# A minibinder strand by strand against RecX

The landmark of this site was a helical leucine, one turn from an arginine, on the regulatory protein RecX from Cellulomonadaceae. A 69-residue minibinder laid its β-strands across that patch. All structures and binding effects described here were computed, not measured.

Target sequence: MTRDAARGRSSADQGPVDGPEAEAVARAVVLRLLAAAPRSRQQLAEALARRDVPQATADAVLDRFTEVGLIDDGEYARMLVRSKHESRGLARRGLAAELRRRGVGEHDAQTALDELDPEDEAATARRLLDKRWESLRGVAPEVRARRVMGTLGRKGYPPGLVARLVRERMDADGHEPWDSGVADVE

Starting binder: MKFYRKTDYTKDENGEPELHVIEVDPGVTVVIFPAHKIEKDGKLYQQFILEFVNEKGEADVANVLVELN

This is the structural model for those sequences.
């Protein structure tokens, strides 16, 4: 901002003006955010908007950063899927919700989710089920099953997969077949 | 002054990584920002962000990935 810019504006409107000054501000913000963590383009656009960077300037800076590969929503999506599955055990549906919340486009989100190996997803489900099942030792089997179904459902696991795993665990414990009301997932 | 950047995605007709040249004129300041680690095709990389600023204050950026062994 220059002193001449103030004659037509109040001091409360001290956001960056168009041109090189606004571009420098936008670039500095984007650089700082990308240095700290992976970001989606939408997250960066929102950060620039919060700092009153004009949309045309923000778009120009974000387009250049995308062109050179510093912004890549496909790459962001792949990293998010891996990170959240490993740290929180989220399944496909839960991961899709996370990606949508962060502004990842449908194509990039679907591509990243397709890289999640169904065998890894099932193995994670089984590990989480076994851990939760043991924590419910002493609970009636039908209540145990219902609580485990709820726990994995909130993480986004398909109900049929979870029902199959619960039936397998109940059978291994010597209980009678359990009716989940959910069709098995093959 | 030239900087050479290997791409991790593209190969020439001999199967060797393609080199991208970034030419830097005298008077350009180069600022290097370490960023986060990136996994691509099963390999781990450290990302660096290069900012080039000329004498007029005009700037541009580049993405550099360094493979971690």
């Amino acid at each position: 901002m220059t002193r001449d810019a103030a004659r037509g504006r109040s001091s409360a409107d001290q956001g960056p003006v168009d041109g090189p000054e606004a571009e420098a501000v936008a670039r500095a913000v984007v650089l700082r955010l990308l240095a700290a963590a992976p970001r989606s383009r939408q997250q960066l656009a929102e950060a620039l908007a919060r700092r009153d960077v004009p949309q045309a300037t923000a778009d120009a800076v974000l387009d250049r950063f995308t062109e050179v590969g510093l912004i890549d929503d496909g790459e962001y999506a792949r990293m998010l899927v891996r990170s959240k599955h490993e740290s929180r055990g989220l399944a496909r549906r839960g991961l899709a919700a996370e990606l949508r919340r962060r502004g990842v486009g449908e194509h990039d989100a679907q591509t990243a989710l397709d890289e999640l190996d169904p065998e890894d997803e099932a193995a994670t489900a089984r590990r989480l089920l076994d851990k939760r099942w043991e924590s419910l030792r002493g609970v009636a089997p039908e209540v145990r099953a219902r609580r485990v179904m709820g726990t994995l459902g909130r993480k986004g696991y398909p109900p049929g997969l979870v029902a199959r795993l619960v039936r397998e665990r109940m059978d291994a414990d010597g209980h009678e077949p359990w009716d989940s009301g959910v069709a098995d997932v093959e | 002054m030239k900087f050479y950047r290997k791409t991790d995605y593209t190969k020439d007709e001999n199967g060797e990584p393609e080199l991208h040249v970034i030419e830097v004129d005298p008077g350009v300041t180069v600022v290097i920002f370490p960023a986060h680690k990136i996994e691509k095709d099963g390999k781990l990389y450290q990302q660096f962000i290069l900012e080039f600023v000329n004498e007029k204050g005009e700037a541009d950026v580049a993405n550099v990935l360094v493979e971690l062994n």

The binder's F33 and I49 rested on that leucine, the target's L31, while its E51 paired with the arginine, R27. Each mutant was made from the running best and compared with it.

## The arginines and the glycine loop

The mutant with E to F at position 51 was predicted to bind far less tightly than the running best, still the starting design. On strand 4, E51 had packed against the target's R27 and formed a salt bridge with it. Phenylalanine removed the charge and added bulk, either of which could explain why no reliable pose emerged.

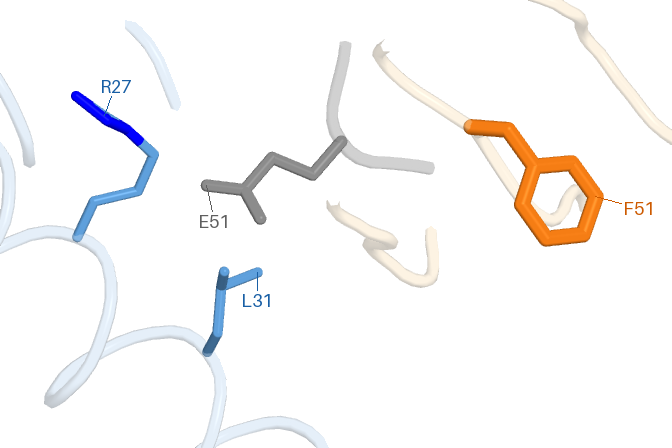
E to F at position 51, laid onto the earlier pose by target R27 and L31, with the old side chain gray, the new one orange and target residues blue. In every panel, a dashed line is a polar contact in that particular model; the description keeps to bonds found in a majority of the models.

For D to E at position 60, the computed verdict was weaker binding. D60, on strand 5, had made a salt bridge with the target's R64. The mutant kept the charge but could not be placed with confidence, suggesting that the length of the acid mattered too.

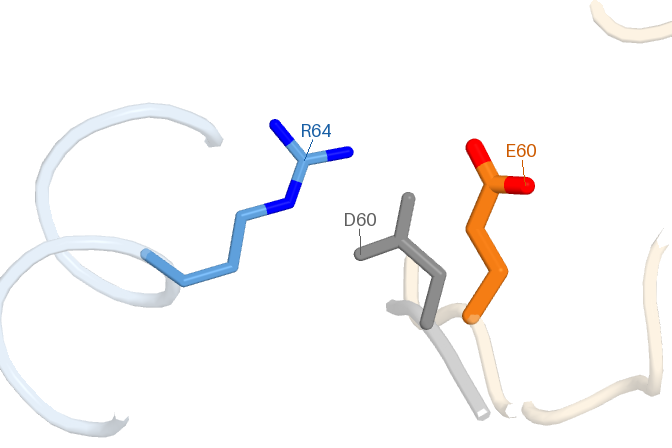
D to E at position 60, with target R64.

Consider T for N, that is, N to T at position 63: predicted affinity fell. This strand 5 asparagine had hydrogen-bonded to the backbone of the target's G69 and packed on G69 and L70. The pose became uncertain, perhaps because the shorter, branched threonine could not reproduce that fit.

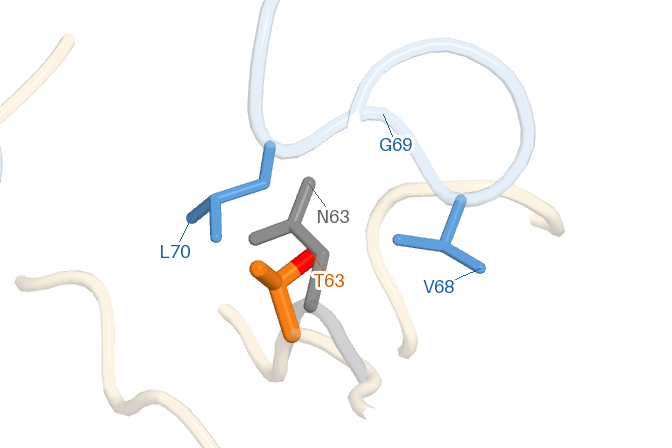
N to T at position 63, with target V68, G69 and L70.

With N to L at position 63 in place, modelled engagement was worse. Leucine is close to asparagine in size but has no side-chain group to bond with the target's G69. It also gave no dependable pose.

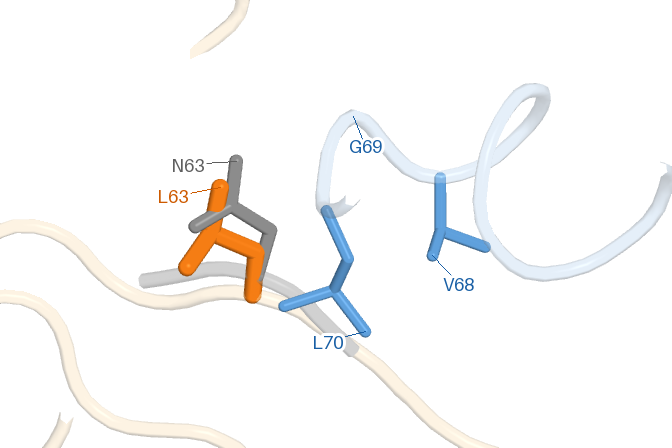
N to L at position 63, with target V68, G69 and L70.

The mutant with V to E at position 53 was expected to bind about as tightly as the running best and was not kept. Neither side chain at this strand 4 position touched the target steadily. The binder's E51 lost its packing on the target's R27, at no evident cost.

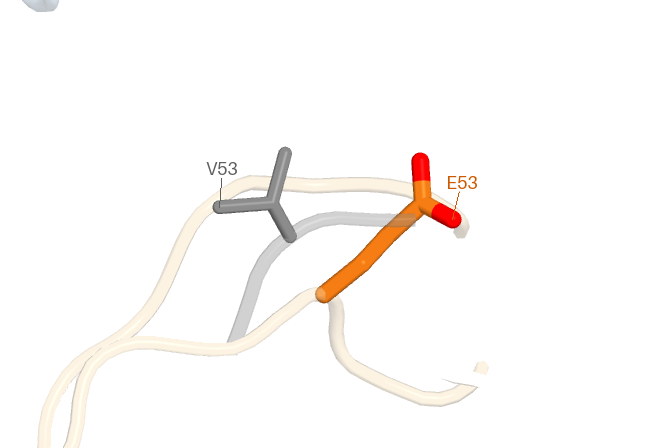
V to E at position 53, with no target residue close enough to draw.

For V to F at position 61, the prediction was weakened binding. From strand 5, V61 had nestled among the target's R27, F65 and L70. The mutant had no convincing pose, so a phenyl ring was probably too large for that space.

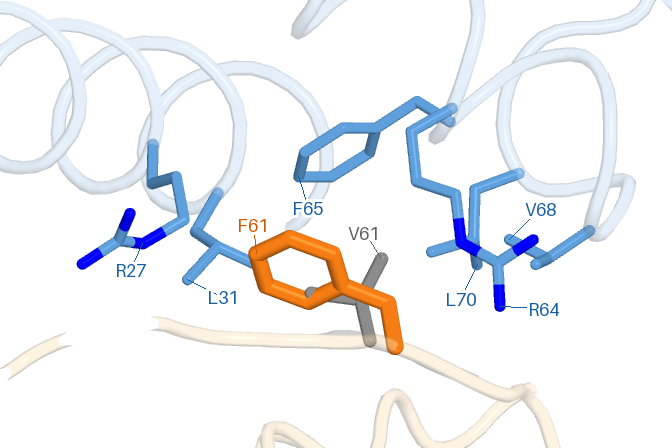
V to F at position 61, with target R27, L31, R64, F65, V68 and L70.

Take E to R at position 51, which lowered the computed affinity. The new arginine packed on the target's L31 but gave up both the packing and the salt bridge with R27. Like phenylalanine, it failed to replace the acid, and it probably added charge repulsion.

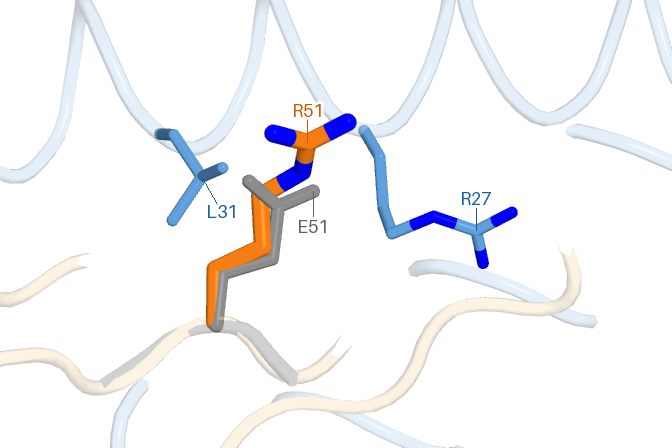
E to R at position 51, with target R27 and L31.

With Q to L at position 47, the target was predicted to be held less well. On strand 4, Q47 had only grazed the target's G69 and L70, whereas leucine packed on L70. The binder's N63 gained a hydrogen bond to the backbone of the target's V68, while E51 stopped packing on R27. These mixed changes did not clearly explain the decline.

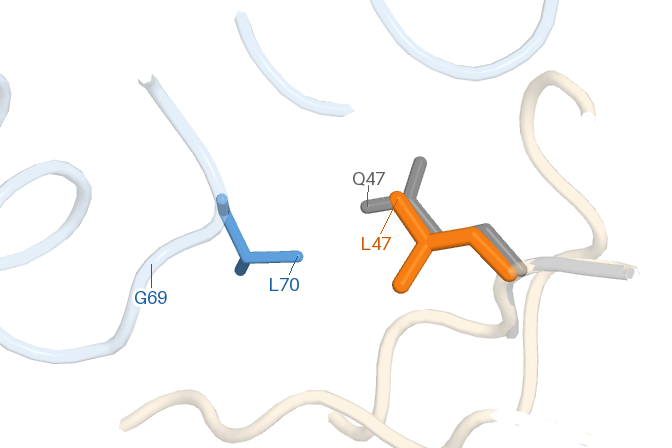
Q to L at position 47, with target G69 and L70.

## The alanine–proline loop and the central patch

The mutant with H to V at position 36 was predicted to bind more tightly and became the running best. On strand 3, H36 had hydrogen-bonded to the backbone of the target's L34 and packed on A37 and P38. Valine lost the bond but kept the packing. A compact, strand-favoring side chain may simply have suited this nonpolar loop better.

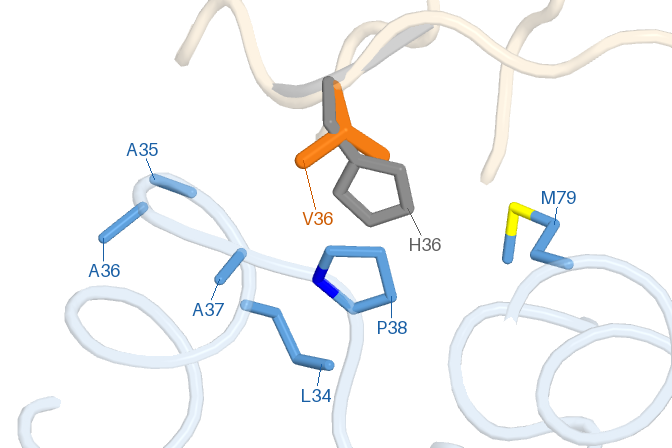
H to V at position 36, with target L34, A35, A36, A37, P38 and M79.

For F to W at position 33, V to R at 36, I to V at 49 and E to D at 51 together, computed binding was greatly weakened. F33, I49 and E51 had all been touching the target's L31, with I49 also on L34 and L70, E51 paired with R27, and V36 on A37 and P38. No credible pose survived. Reshaping so much packing at once probably spoiled the fit, but no single mutation could be blamed.

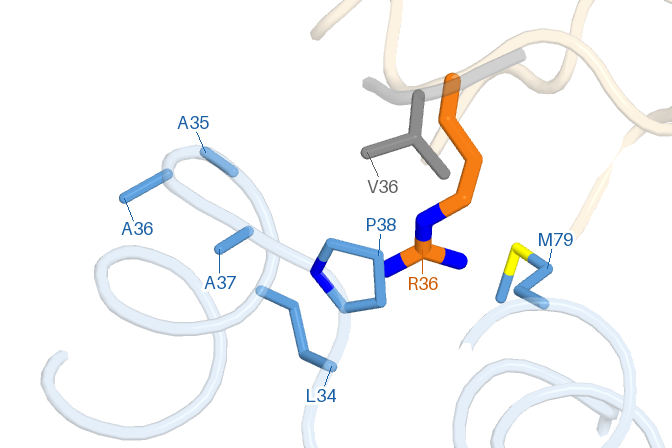
V to R at position 36, with target L34, A35, A36, A37, P38 and M79.

Consider N to F at position 63, which left predicted affinity about level and was not carried forward. The ring lost the hydrogen bond but still packed on the target's G69 and L70. The binder's F33 gained the target's A35 and V61 gained L31, while I49 lost L34 and E51 lost its salt bridge with R27. A broad aromatic face may have compensated for the missing bond where threonine and leucine could not.

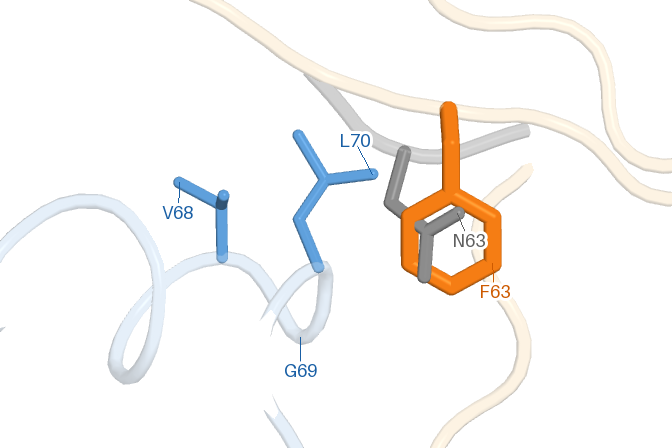
N to F at position 63, with target V68, G69 and L70.

With I to V at position 38, E to D at 39, V to Y at 61 and N to I at 63, modelled engagement was far worse, and the pose was unresolved. By then I38 and E39 had only been brushing the target's E75 and, for E39, R82. V61 and N63 had been firmly seated around the target's L70. The ring at 61 and the aliphatic residue at 63 echoed earlier losses, making them likely, though unproven, culprits.

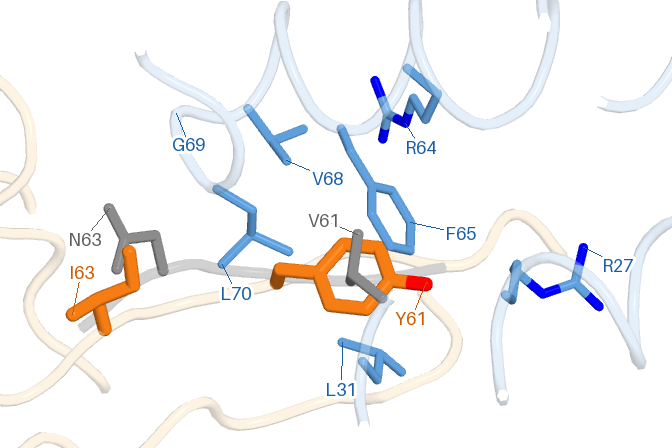
V to Y at position 61 and N to I at 63, with target R27, L31, R64, F65, V68, G69 and L70.

The mutant with N to D at position 63 was expected to bind less tightly. It kept the packing on the target's L70 but lost both the hydrogen bond and the packing with G69. Aspartate has asparagine's shape without its donor group, which suggested that the amide had been bonding to a backbone carbonyl.

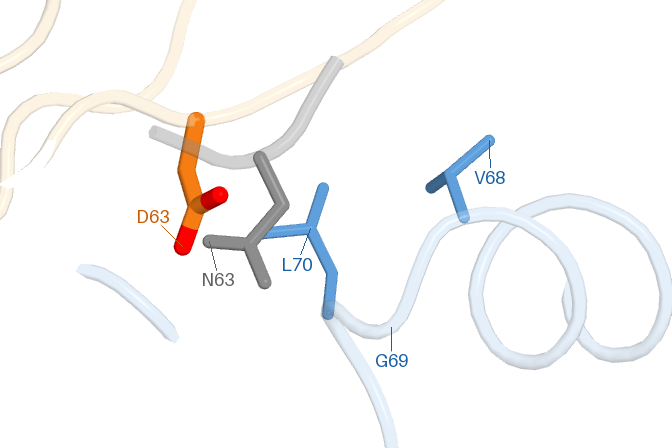
N to D at position 63, with target V68, G69 and L70.

## The methionine helix and the periphery

For E to P at position 39, the computed verdict was improved binding, making this the running best. The starting design's salt bridge from E39 to the target's R82 had already faded to faint contact with E75 and R82. Proline packed on the target's M79 and R82. Its nonpolar ring probably served this end of strand 3 better than a loosely engaged acid.

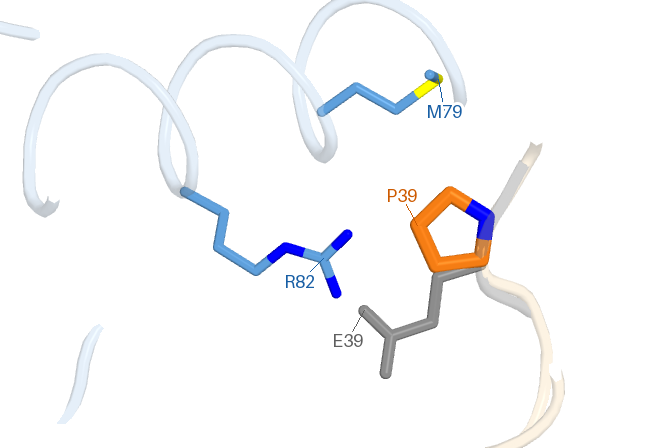
E to P at position 39, with target M79 and R82.

Take Y to D at position 4, P to E at 39, E to F at 51 and N to P at 63, which together lowered predicted affinity sharply. The binder moved to a different pose. Position 39 lost the target's M79 and R82, F51 went from R27 and L31 to A145, M149 and A163, and P63 went from G69 and L70 to W178 and S180. Loop position 4 had no steady contact either way. Altering several anchors together probably dislodged the binder.

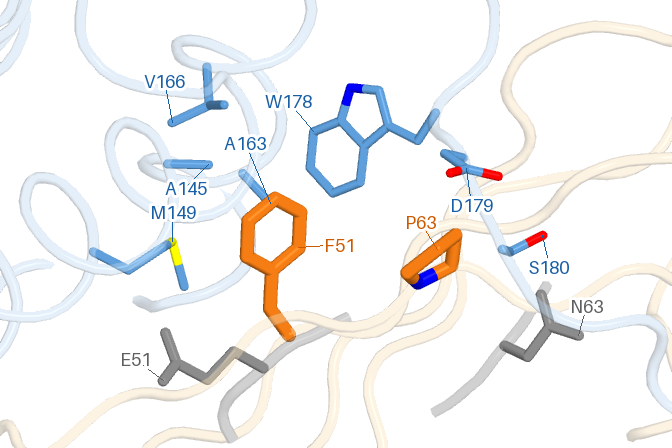
N to P at position 63 and E to F at 51, with the old binder laid onto the new pose by target A145, M149, A163, V166, W178, D179 and S180.

With R to Y at position 5, the target was engaged less well in the model. Neither residue on strand 1 made lasting contact with it, so the contacts offered no explanation.

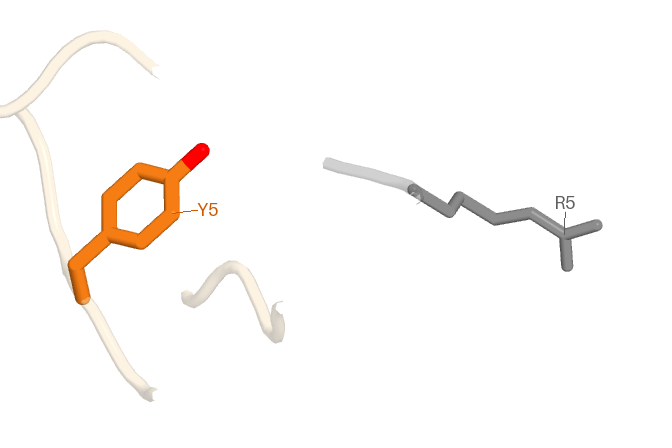
R to Y at position 5, with the old binder laid onto the new pose and no target residue close enough to draw.

The mutant with P to M at position 34 was predicted to bind less tightly. Both side chains merely skimmed the target's A35. The contacts did not account for the loss, although proline may have helped to shape strand 3.

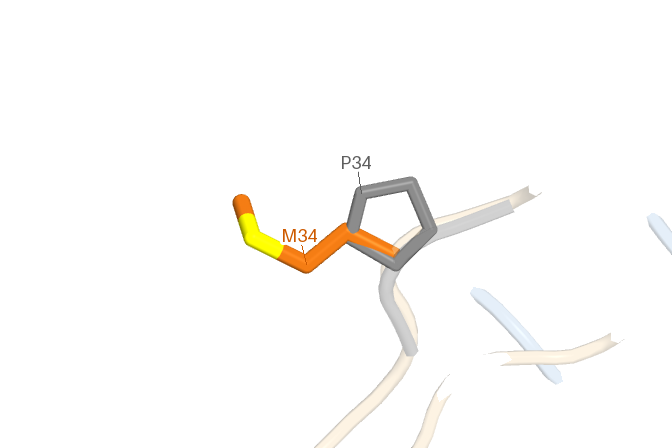
P to M at position 34, with no target residue close enough to draw.

For T to V at position 7, I to V at 22, V to I at 66 and N to D at 69 together, computed binding improved, and all four were kept. They lay on strands 1, 2 and 5 and in a loop, and none touched the target steadily before or after. Any benefit was presumably indirect, perhaps through the binder's fold, and could not be assigned to one mutation.

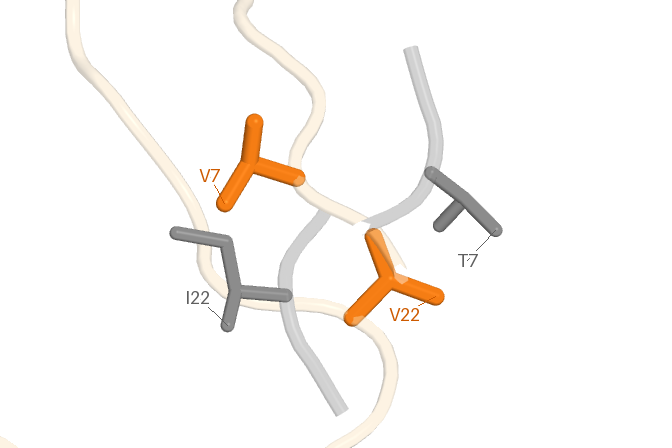
T to V at position 7 and I to V at 22, with the old binder laid onto the new pose and no target residue close enough to draw.

## The whole interface

That mutant was the best overall, with a confidently modelled interface and far better predicted binding than the start. It carried V36 and P39 along with V7, V22, I66 and D69.

Final binder: MKFYRKVDYTKDENGEPELHVVEVDPGVTVVIFPAVKIPKDGKLYQQFILEFVNEKGEADVANVLIELD

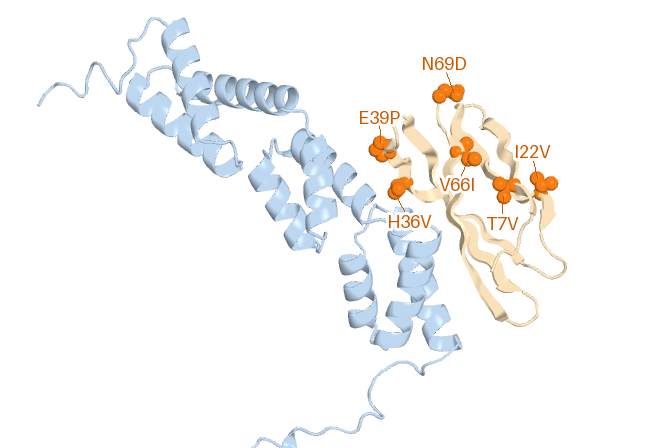
The final complex, with the target pale blue, the binder pale orange and side chains that differ from the start as orange spheres.

The predictions favored a nonpolar center, with the binder's F33 and I49 over the target's L31, and a small V61 among the target's R27, F65 and L70. Along strand 3 they favored compact nonpolar residues: valine at 36 against the target's A37, and proline at 39 beside I38 against M79.

At the edges they favored a short acid at 60 for the target's R64, and asparagine at 63 for the G69 backbone, with phenylalanine a tolerated alternative. Glutamate remained the preferred residue at 51, although it finished packed on the target's R27 and L31 without its salt bridge.

They disfavored a ring at 61, phenylalanine or arginine at 51, a longer acid at 60, and threonine, leucine or aspartate at 63. Leucine at 47, methionine at 34 and tyrosine at 5 also fared worse, so positions with little or no contact were not automatically free to change.